Scientist: The target is hydrogenase maturation protease, with this sequence: MNFLVLGIGNIMFADEGLGVHLCKQLEKNYKFNHPNHTLSFIDGGTLALQLSYIMAEYDEMIVLDCIDADDAEVGEVFFFPYEAMPKRVNWSGSAHEVEMLQTLQYMELMGDLPHTQILAAVPRRIEPMSFELSGEIIKAASVMEKILLDYLAKKGFNYEKVGDFTLQDLARISFKP

The starting minibinder is: GEEQLRELLARLRAEQRRLREEARRRGSGSVFVVLRIAIRGNEVKASAAGVEAENADRFDDQMRILKDVAQDLQEELQ

In silico complex, binder last:
């Protein structure tokens, strides 16, 4: 089976870059192996519809993102299958969350949607032109990492840590003076 | 400390039993699990909410992820 970890978000808006930065952090800090499965890490940015052809090539997908859910606390981490999204997670999300949901719904209707998990955290800071991540999002990212690693291990992946890049360092590197 | 971790694990085990019982009453085993985890100071707050699940194996895997991650986080906060 072909597995995709898809980082979604806007790196120009502080915490809203979480999915992209965490996706890069995982790719740089870990080496994953499985005898029969593949694992790919892709920076999806904010243009998920343009990625539908890529996503359709995978059997399993884990979307890393921010989420704006009713009755949720800042820094709270959510992990759930796509099928649960409209029933249990009410959100008034940002433009990219709406566009991502619409893309997944379109792919579902076309029969091209991989089996999809959402792994996301509630942001504090969405300031434009900022690469400084909130403390809450940095903590949330460590929780998201633990969930993803455990999920992949339960799918039979072995992994080893091969780097120690921090999320904040990767966020700052993405903005070159 | 140790009491907070024991209470957390007991709540998660009780929630797992409740969700499986609900799935059996519905006659399908289709209960989706939404995991929610937050860190507040030295405390891990973790919960699961059930919707329709996919199958029994996937349900058990999701609940095991929640228990494992919550336990690891609580131990790190000690």
């Amino acid at each position: 089976m072909n597995f995709l970890v898809l980082g979604i978000g806007n790196i120009m808006f502080a915490d809203e870059g979480l999915g992209v930065h965490l996706c890069k952090q995982l790719e740089k800090n870990y080496k994953f192996n499985h005898p029969n499965h593949t694992l790919s890490f892709i920076d999806g940015g904010t243009l998920a519809l343009q990625l539908s052809y890529i996503m359709a090539e995978y059997d399993e997908m884990i979307v890393l993102d921010c989420i704006d859910a009713d009755d949720a606390e800042v820094g709270e981490v959510f992990f759930f299958p796509y099928e649960a999204m409209p029933k249990r997670v009410n959100w008034s999300g940002s433009a990219h969350e709406v566009e991502m949901l619409q893309t997944l719904q379109y792919m579902e209707l076309m029969g091209d949607l991989p089996h999809t998990q959402i792994l996301a955290a509630v942001p504090r800071r969405i300031e434009p032109m900022s690469f400084e991540l909130s403390g809450e999002i940095i903590k949330a990212a460590s929780v998201m990492e633990k969930i993803l690693l455990d999920y992949l291990a339960k799918k039979g992946f072995n992994y080893e840590k091969v780097g120690d890049f921090t999320l904040q360092d990767l966020a700052r590197i993405s903005f070159k003076p | 400390g140790e009491e907070q971790l024991r209470e957390l694990l007991a709540r998660l085990r009780a929630e797992q039993r409740r969700l499986r019982e609900e799935a059996r009453r519905r006659g399908s085993g289709s209960v989706f699990v939404v995991l929610r985890i937050a860190i507040r100071g030295n405390e891990v707050k973790a919960s699961a909410a059930g919707v329709e699940a996919e199958n029994a194996d996937r349900f058990d895997d999701q609940m095991r992820i929640l228990k494992d991650v919550a336990q690891d986080l609580q131990e790190e906060l000690q």

Colleague: All structures and binding effects discussed here come from computational prediction, not laboratory measurement.

Scientist: What does Ile65Glu do, in the binder's second helix?

Colleague: It is predicted to weaken binding. Ile65 rests against the target's Tyr151 and Lys154, and the mutant cannot be placed reliably. A charged carboxylate probably suits that ring and the lysine's carbon chain less well than isoleucine does. The starting design remains our template, the best so far, on which each mutant is built.

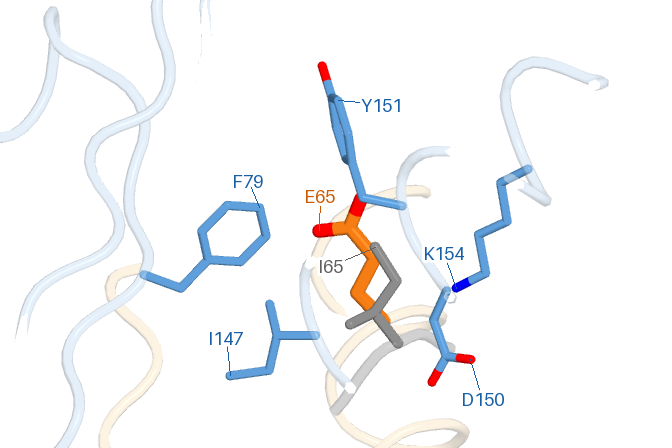
Ile65Glu, with the old side chain gray, the new one orange, and target residues including Ile147, Tyr151 and Lys154 blue. Each close-up shows one of several predicted models, with close polar atoms joined by dashes; the discussion ignores those that don't recur across predictions.

Scientist: And Ile37Arg, in the binder's first strand?

Colleague: This mutant is predicted to bind far more weakly. Ile37 forms a backbone hydrogen bond with the target's Val77, while its side chain meets target Val143 and Ile147. Arginine yields no dependable pose, plausibly because it forces a long, charged group onto a hydrophobic patch.

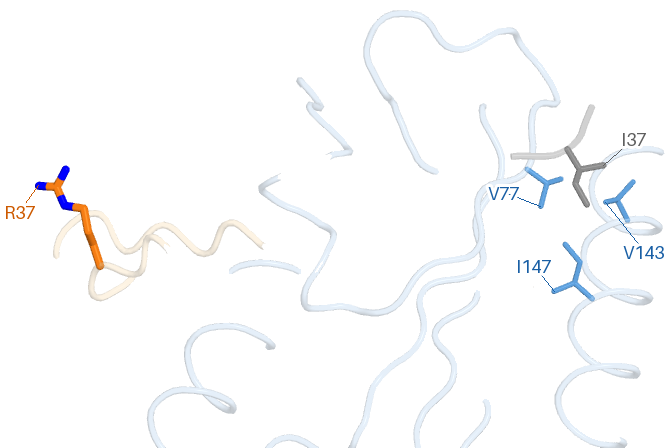
Ile37Arg laid onto the earlier design's pose, with target Val77, Val143 and Ile147.

Scientist: How does Leu73Tyr fare, back in the second helix?

Colleague: It is expected to be a much weaker binder. Leu73 lies against the target's Val143 and Lys146. Tyrosine's rigid ring may be too bulky for that space, though the mutant complex is too uncertain to show a clash.

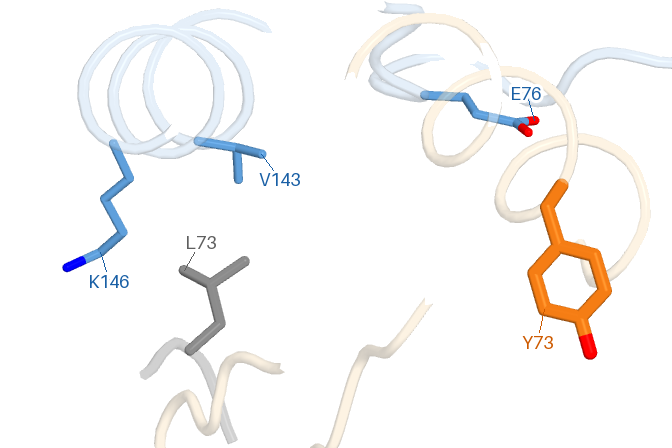
Leu73Tyr superimposed on the earlier design's pose, with target Glu76, Val143 and Lys146.

Scientist: What about Arg64Asp, in the same helix?

Colleague: That swap is predicted to boost binding greatly. Arg64 sits against the target's Lys154, putting two positive charges together. Aspartate keeps the contact and forms a salt bridge, so repulsion likely becomes attraction. Elsewhere, binder Asp61, Gln62 and Ile65 gain contacts with target Lys154, Phe79 and Ile147, respectively. Binder Asp68 gives up its own bridge to that lysine, and binder Ile39 leaves target Val143. This mutant becomes the template.

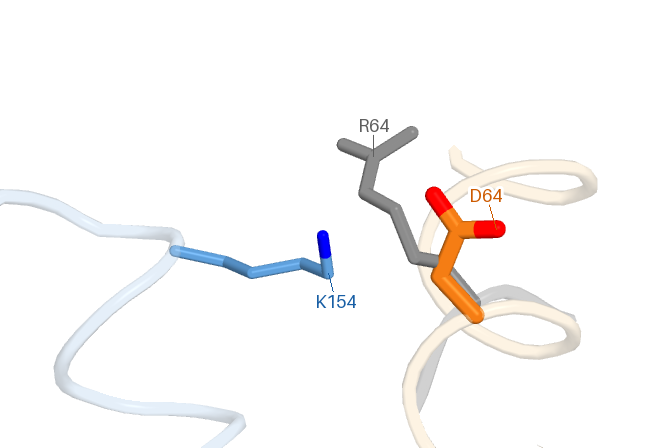
Arg64Asp beside the target's Lys154.

Scientist: With Asp64 in place, what comes of Leu35Glu in the first strand?

Colleague: It is predicted to diminish binding sharply. Leu35 holds the target's Phe79 through both a backbone hydrogen bond and side-chain packing. With glutamate there is no trustworthy arrangement, perhaps because shedding water to lie on an aromatic ring is costly for a carboxylate.

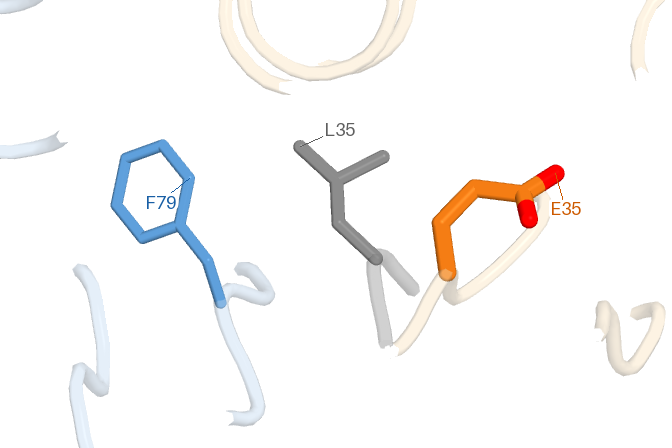
Leu35Glu beside the target's Phe79.

Scientist: What happens with Val69Trp, in the second helix?

Colleague: The mutant is predicted to bind much more weakly. Valine fits against the target's Lys146 and Ile147, whereas tryptophan leaves the binder's placement in doubt. Both are hydrophobic, so the likely problem is size: closely packed helices have little room for a double ring.

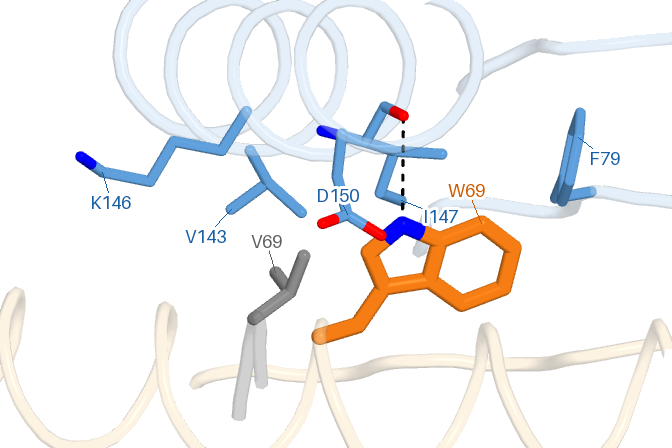
Val69Trp among target Phe79, Val143, Lys146, Ile147 and Asp150.

Scientist: And Val33Phe, in the first strand?

Colleague: This is predicted to weaken binding substantially. Either side chain only grazes the target's Phe79, Phe80 and Pro81, so local contacts don't explain it. Farther away, the salt bridge to target Lys154 passes from binder Asp64 to Asp68, which also presses against the target's similarly charged Asp150. The larger ring might disturb the binder's own packing.

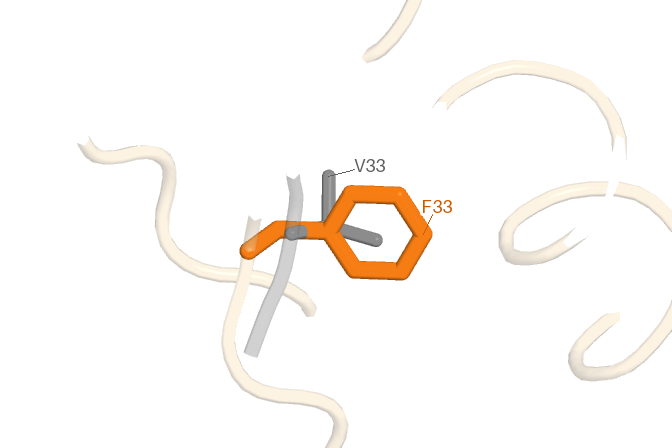
Val33Phe, with no target residue near enough to be drawn.

Scientist: Returning to binder position 37, how does Ile37Ser do?

Colleague: It is expected to be a far weaker binder, with no well-defined pose. Serine could in principle keep the backbone bond to target Val77, but it is too small and polar to cover target Val143 and Ile147 as isoleucine does. Together with the arginine result, this suggests the hydrophobic side chain itself matters.

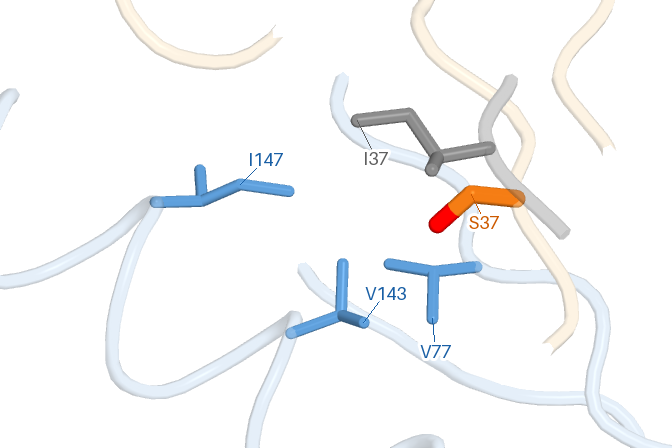
Ile37Ser with the target's Val77, Val143 and Ile147.

Scientist: What is the effect of Phe32Leu, earlier in that strand?

Colleague: The swap is predicted to diminish binding. Phe32 touches Pro81, Glu83 and Ala84 on the target, and leucine keeps only the first two. Binder Asp68 again replaces Asp64 in the bridge to target Lys154. Either change could contribute, but they can't be separated here.

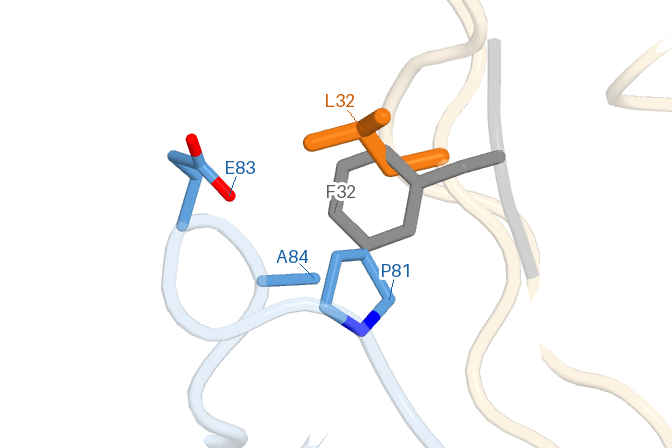
Phe32Leu with the target's Pro81, Glu83 and Ala84.

Scientist: How about Arg36Val, also in the first strand?

Colleague: It is predicted to weaken binding severely. Arg36 hydrogen-bonds to the backbone of target Asp71, lies along target Glu76 and Phe78, and forms a salt bridge with that glutamate. The mutant docks differently, with Val36 against target Phe80 and Pro86. Arginine's reach and charge seem to help fix the strand's position.

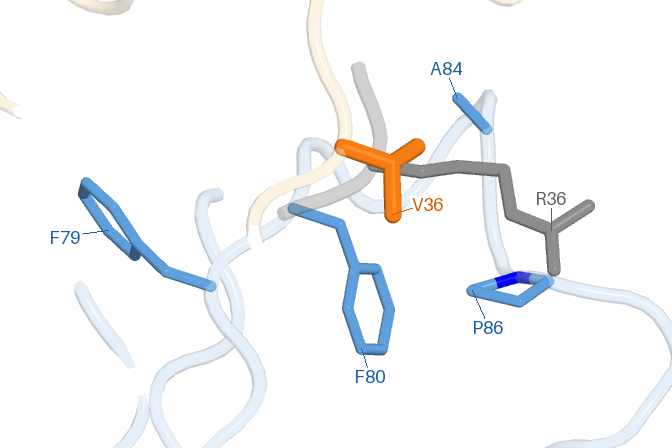
Arg36Val, with the old binder laid onto the new pose, near target Phe79, Phe80, Ala84 and Pro86.

Scientist: What does Gln62Leu do in the second helix?

Colleague: Predicted binding stays about the same. Leucine retains glutamine's contact with target Phe79 and adds target Tyr151, while binder Asp61 gains a salt bridge to target Lys154. The extra contacts bring no clear benefit, and the template keeps glutamine.

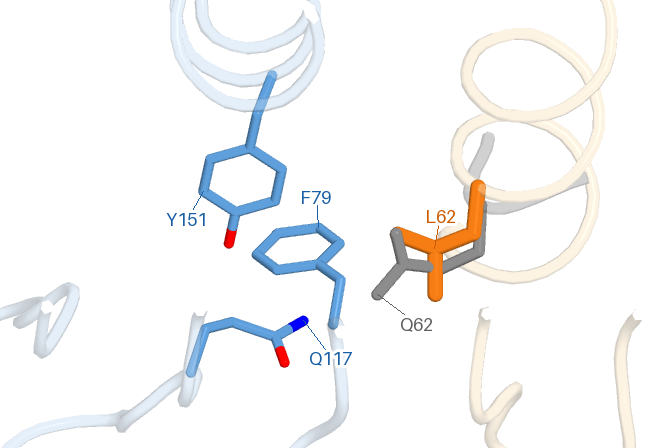
Gln62Leu with the target's Phe79, Gln117 and Tyr151.

Scientist: And Phe32Ala, back in the first strand?

Colleague: This mutant is predicted to bind more tightly. Of phenylalanine's target partners, alanine keeps only Pro81. However, binder Ala53 now meets target Glu83, the backbone of binder Asn55 hydrogen-bonds to target His115, and binder Asp57 hydrogen-bonds to target Gln117, although binder Gln62 loses target Phe79. A very small side chain may let the binder settle in a way leucine doesn't allow. Alanine also gives up target Ala84, so that loss alone can't explain leucine's result. The template now carries Ala32 and Asp64.

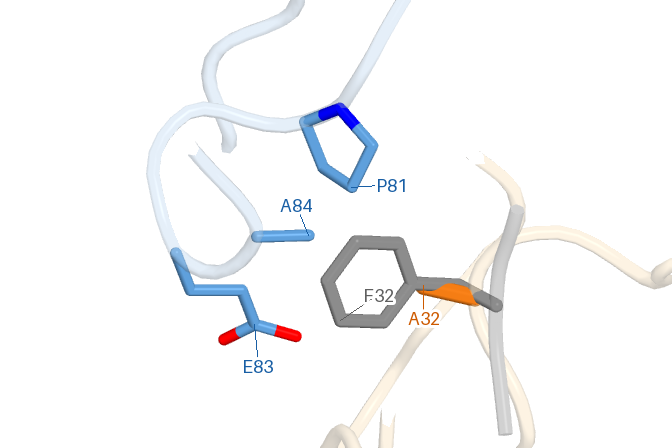
Phe32Ala with the target's Pro81, Glu83 and Ala84.

Scientist: On that template, what follows from Leu73Asp in the second helix?

Colleague: It is predicted to diminish binding greatly, and the mutant has no convincing placement. Aspartate is probably too short to replace leucine's packing on target Val143 and Lys146, and it would put a charge close to that valine.

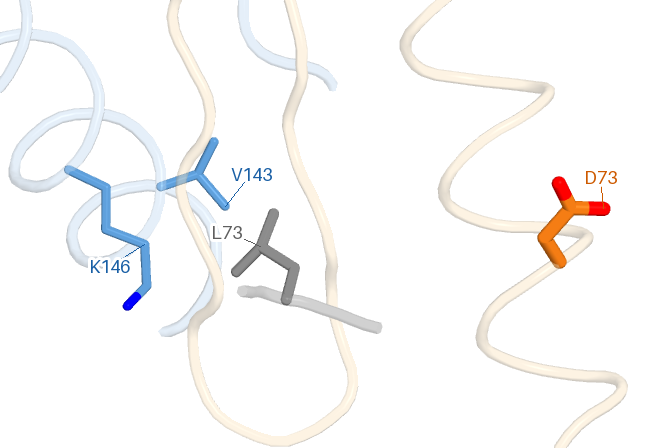
Leu73Asp laid onto the earlier design's pose, with target Val143 and Lys146.

Scientist: What about the neighbouring swap, Asp72Pro?

Colleague: That is expected to be a much weaker binder. Asp72 leans on the target's Lys146, while proline finds no consistent partner. Binder Asn55 and Asp57 also lose hydrogen bonds to target His115 and Tyr151, respectively. Proline lacks the backbone hydrogen a helix relies on, so it may distort this one.

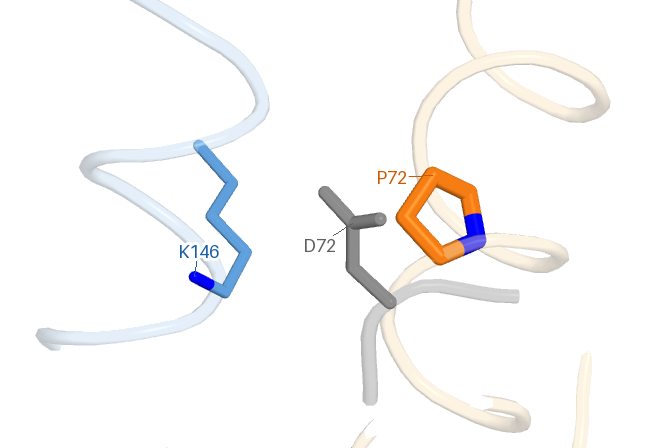
Asp72Pro beside the target's Lys146.

Scientist: And Asp72Gly, at the same spot?

Colleague: It is predicted to leave binding essentially unchanged, so the template keeps aspartate. Glycine also lets go of target Lys146, and the bridge from binder Asp61 to target Lys154 disappears. Asp72's contact therefore looks dispensable, which points to the backbone as the source of proline's effect.

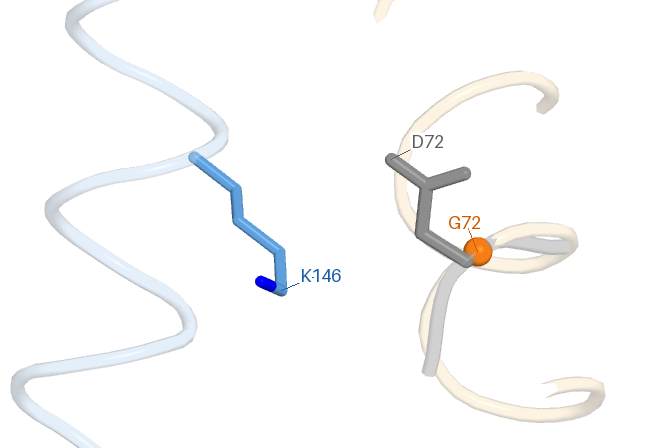
Asp72Gly beside the target's Lys146.

Scientist: How does Leu35Pro turn out, in the first strand?

Colleague: The mutant is predicted to bind far more weakly. Leucine's backbone bond and packing with target Phe79 are gone, and proline only skims the surface. The binder shifts, and its Arg36 loses the salt bridge to target Glu76. Proline cannot donate a backbone hydrogen bond, so it likely disrupts the pairing between binder and target strands.

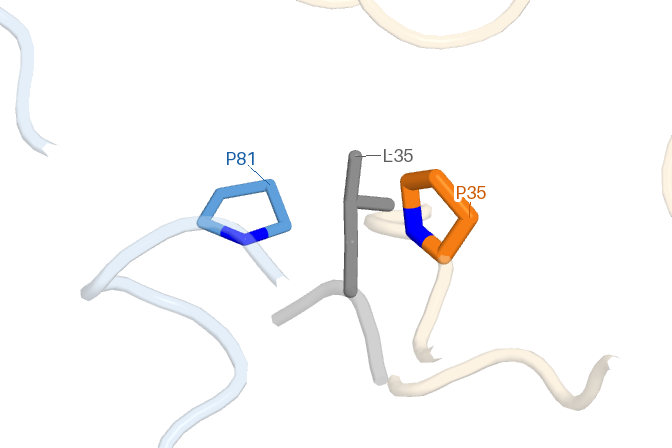
Leu35Pro, with the old binder laid onto the new pose, near target Pro81.

Scientist: What does Leu73Glu do in the second helix?

Colleague: It is predicted to bind about as tightly as the template, which keeps leucine. Glutamate preserves the packing on target Val143 and Lys146 and forms salt bridges with target Lys139 and Lys146, though binder Ile37 loses touch with target Ile147. Longer than aspartate and slimmer than tyrosine, it can apparently fit the space while carrying its charge out to the lysines.

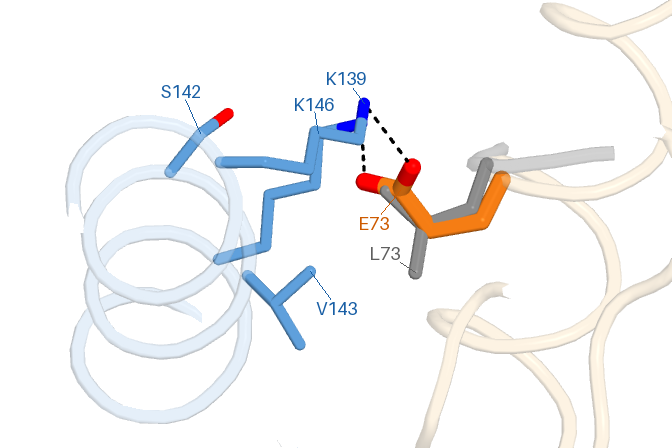
Leu73Glu with the target's Lys139, Ser142, Val143 and Lys146.

Scientist: Which design comes out best overall?

Colleague: The template carrying Phe32Ala and Arg64Asp, which is predicted to bind far more tightly than the start and has a confidently modelled interface. Its sequence is: GEEQLRELLARLRAEQRRLREEARRRGSGSVAVVLRIAIRGNEVKASAAGVEAENADRFDDQMDILKDVAQDLQEELQ

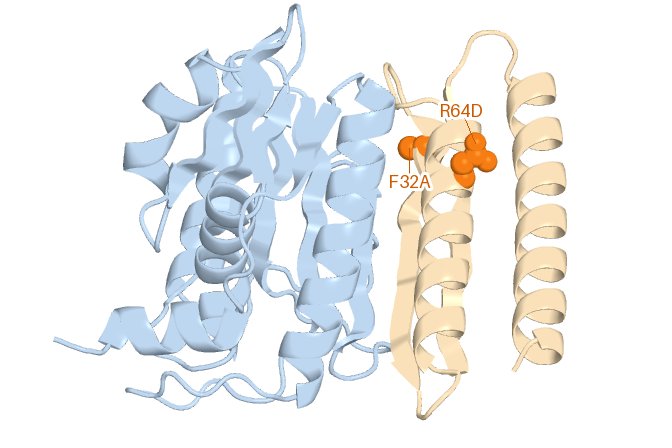
The whole final complex, with the target pale blue, the binder pale orange, and the side chains from Phe32Ala and Arg64Asp as orange spheres.

Scientist: So what does this target want from a binder?

Colleague: The predictions favor a strand that pairs with the target's backbone at Val77 and Phe79. On that binder strand, hydrophobic Leu35 and Ile37 cover target Phe79, Val143 and Ile147, while Arg36 reaches the target's acidic Asp71 and Glu76. At binder position 32, alanine is preferred to phenylalanine or leucine, and at 33, valine to phenylalanine.

They also favor a binder helix that lays aliphatic Ile65, Val69 and Leu73 along the target's helix, with a negative charge at binder position 64 facing target Lys154. The binder has some latitude for leucine at 62, glycine at 72 and glutamate at 73. The changes to avoid in it, on these predictions, are charged or polar side chains at 35, 37 and 65, large rings at 33, 69 and 73, aspartate at 73, loss of Arg36, and proline within the pairing strand or the contacting helix.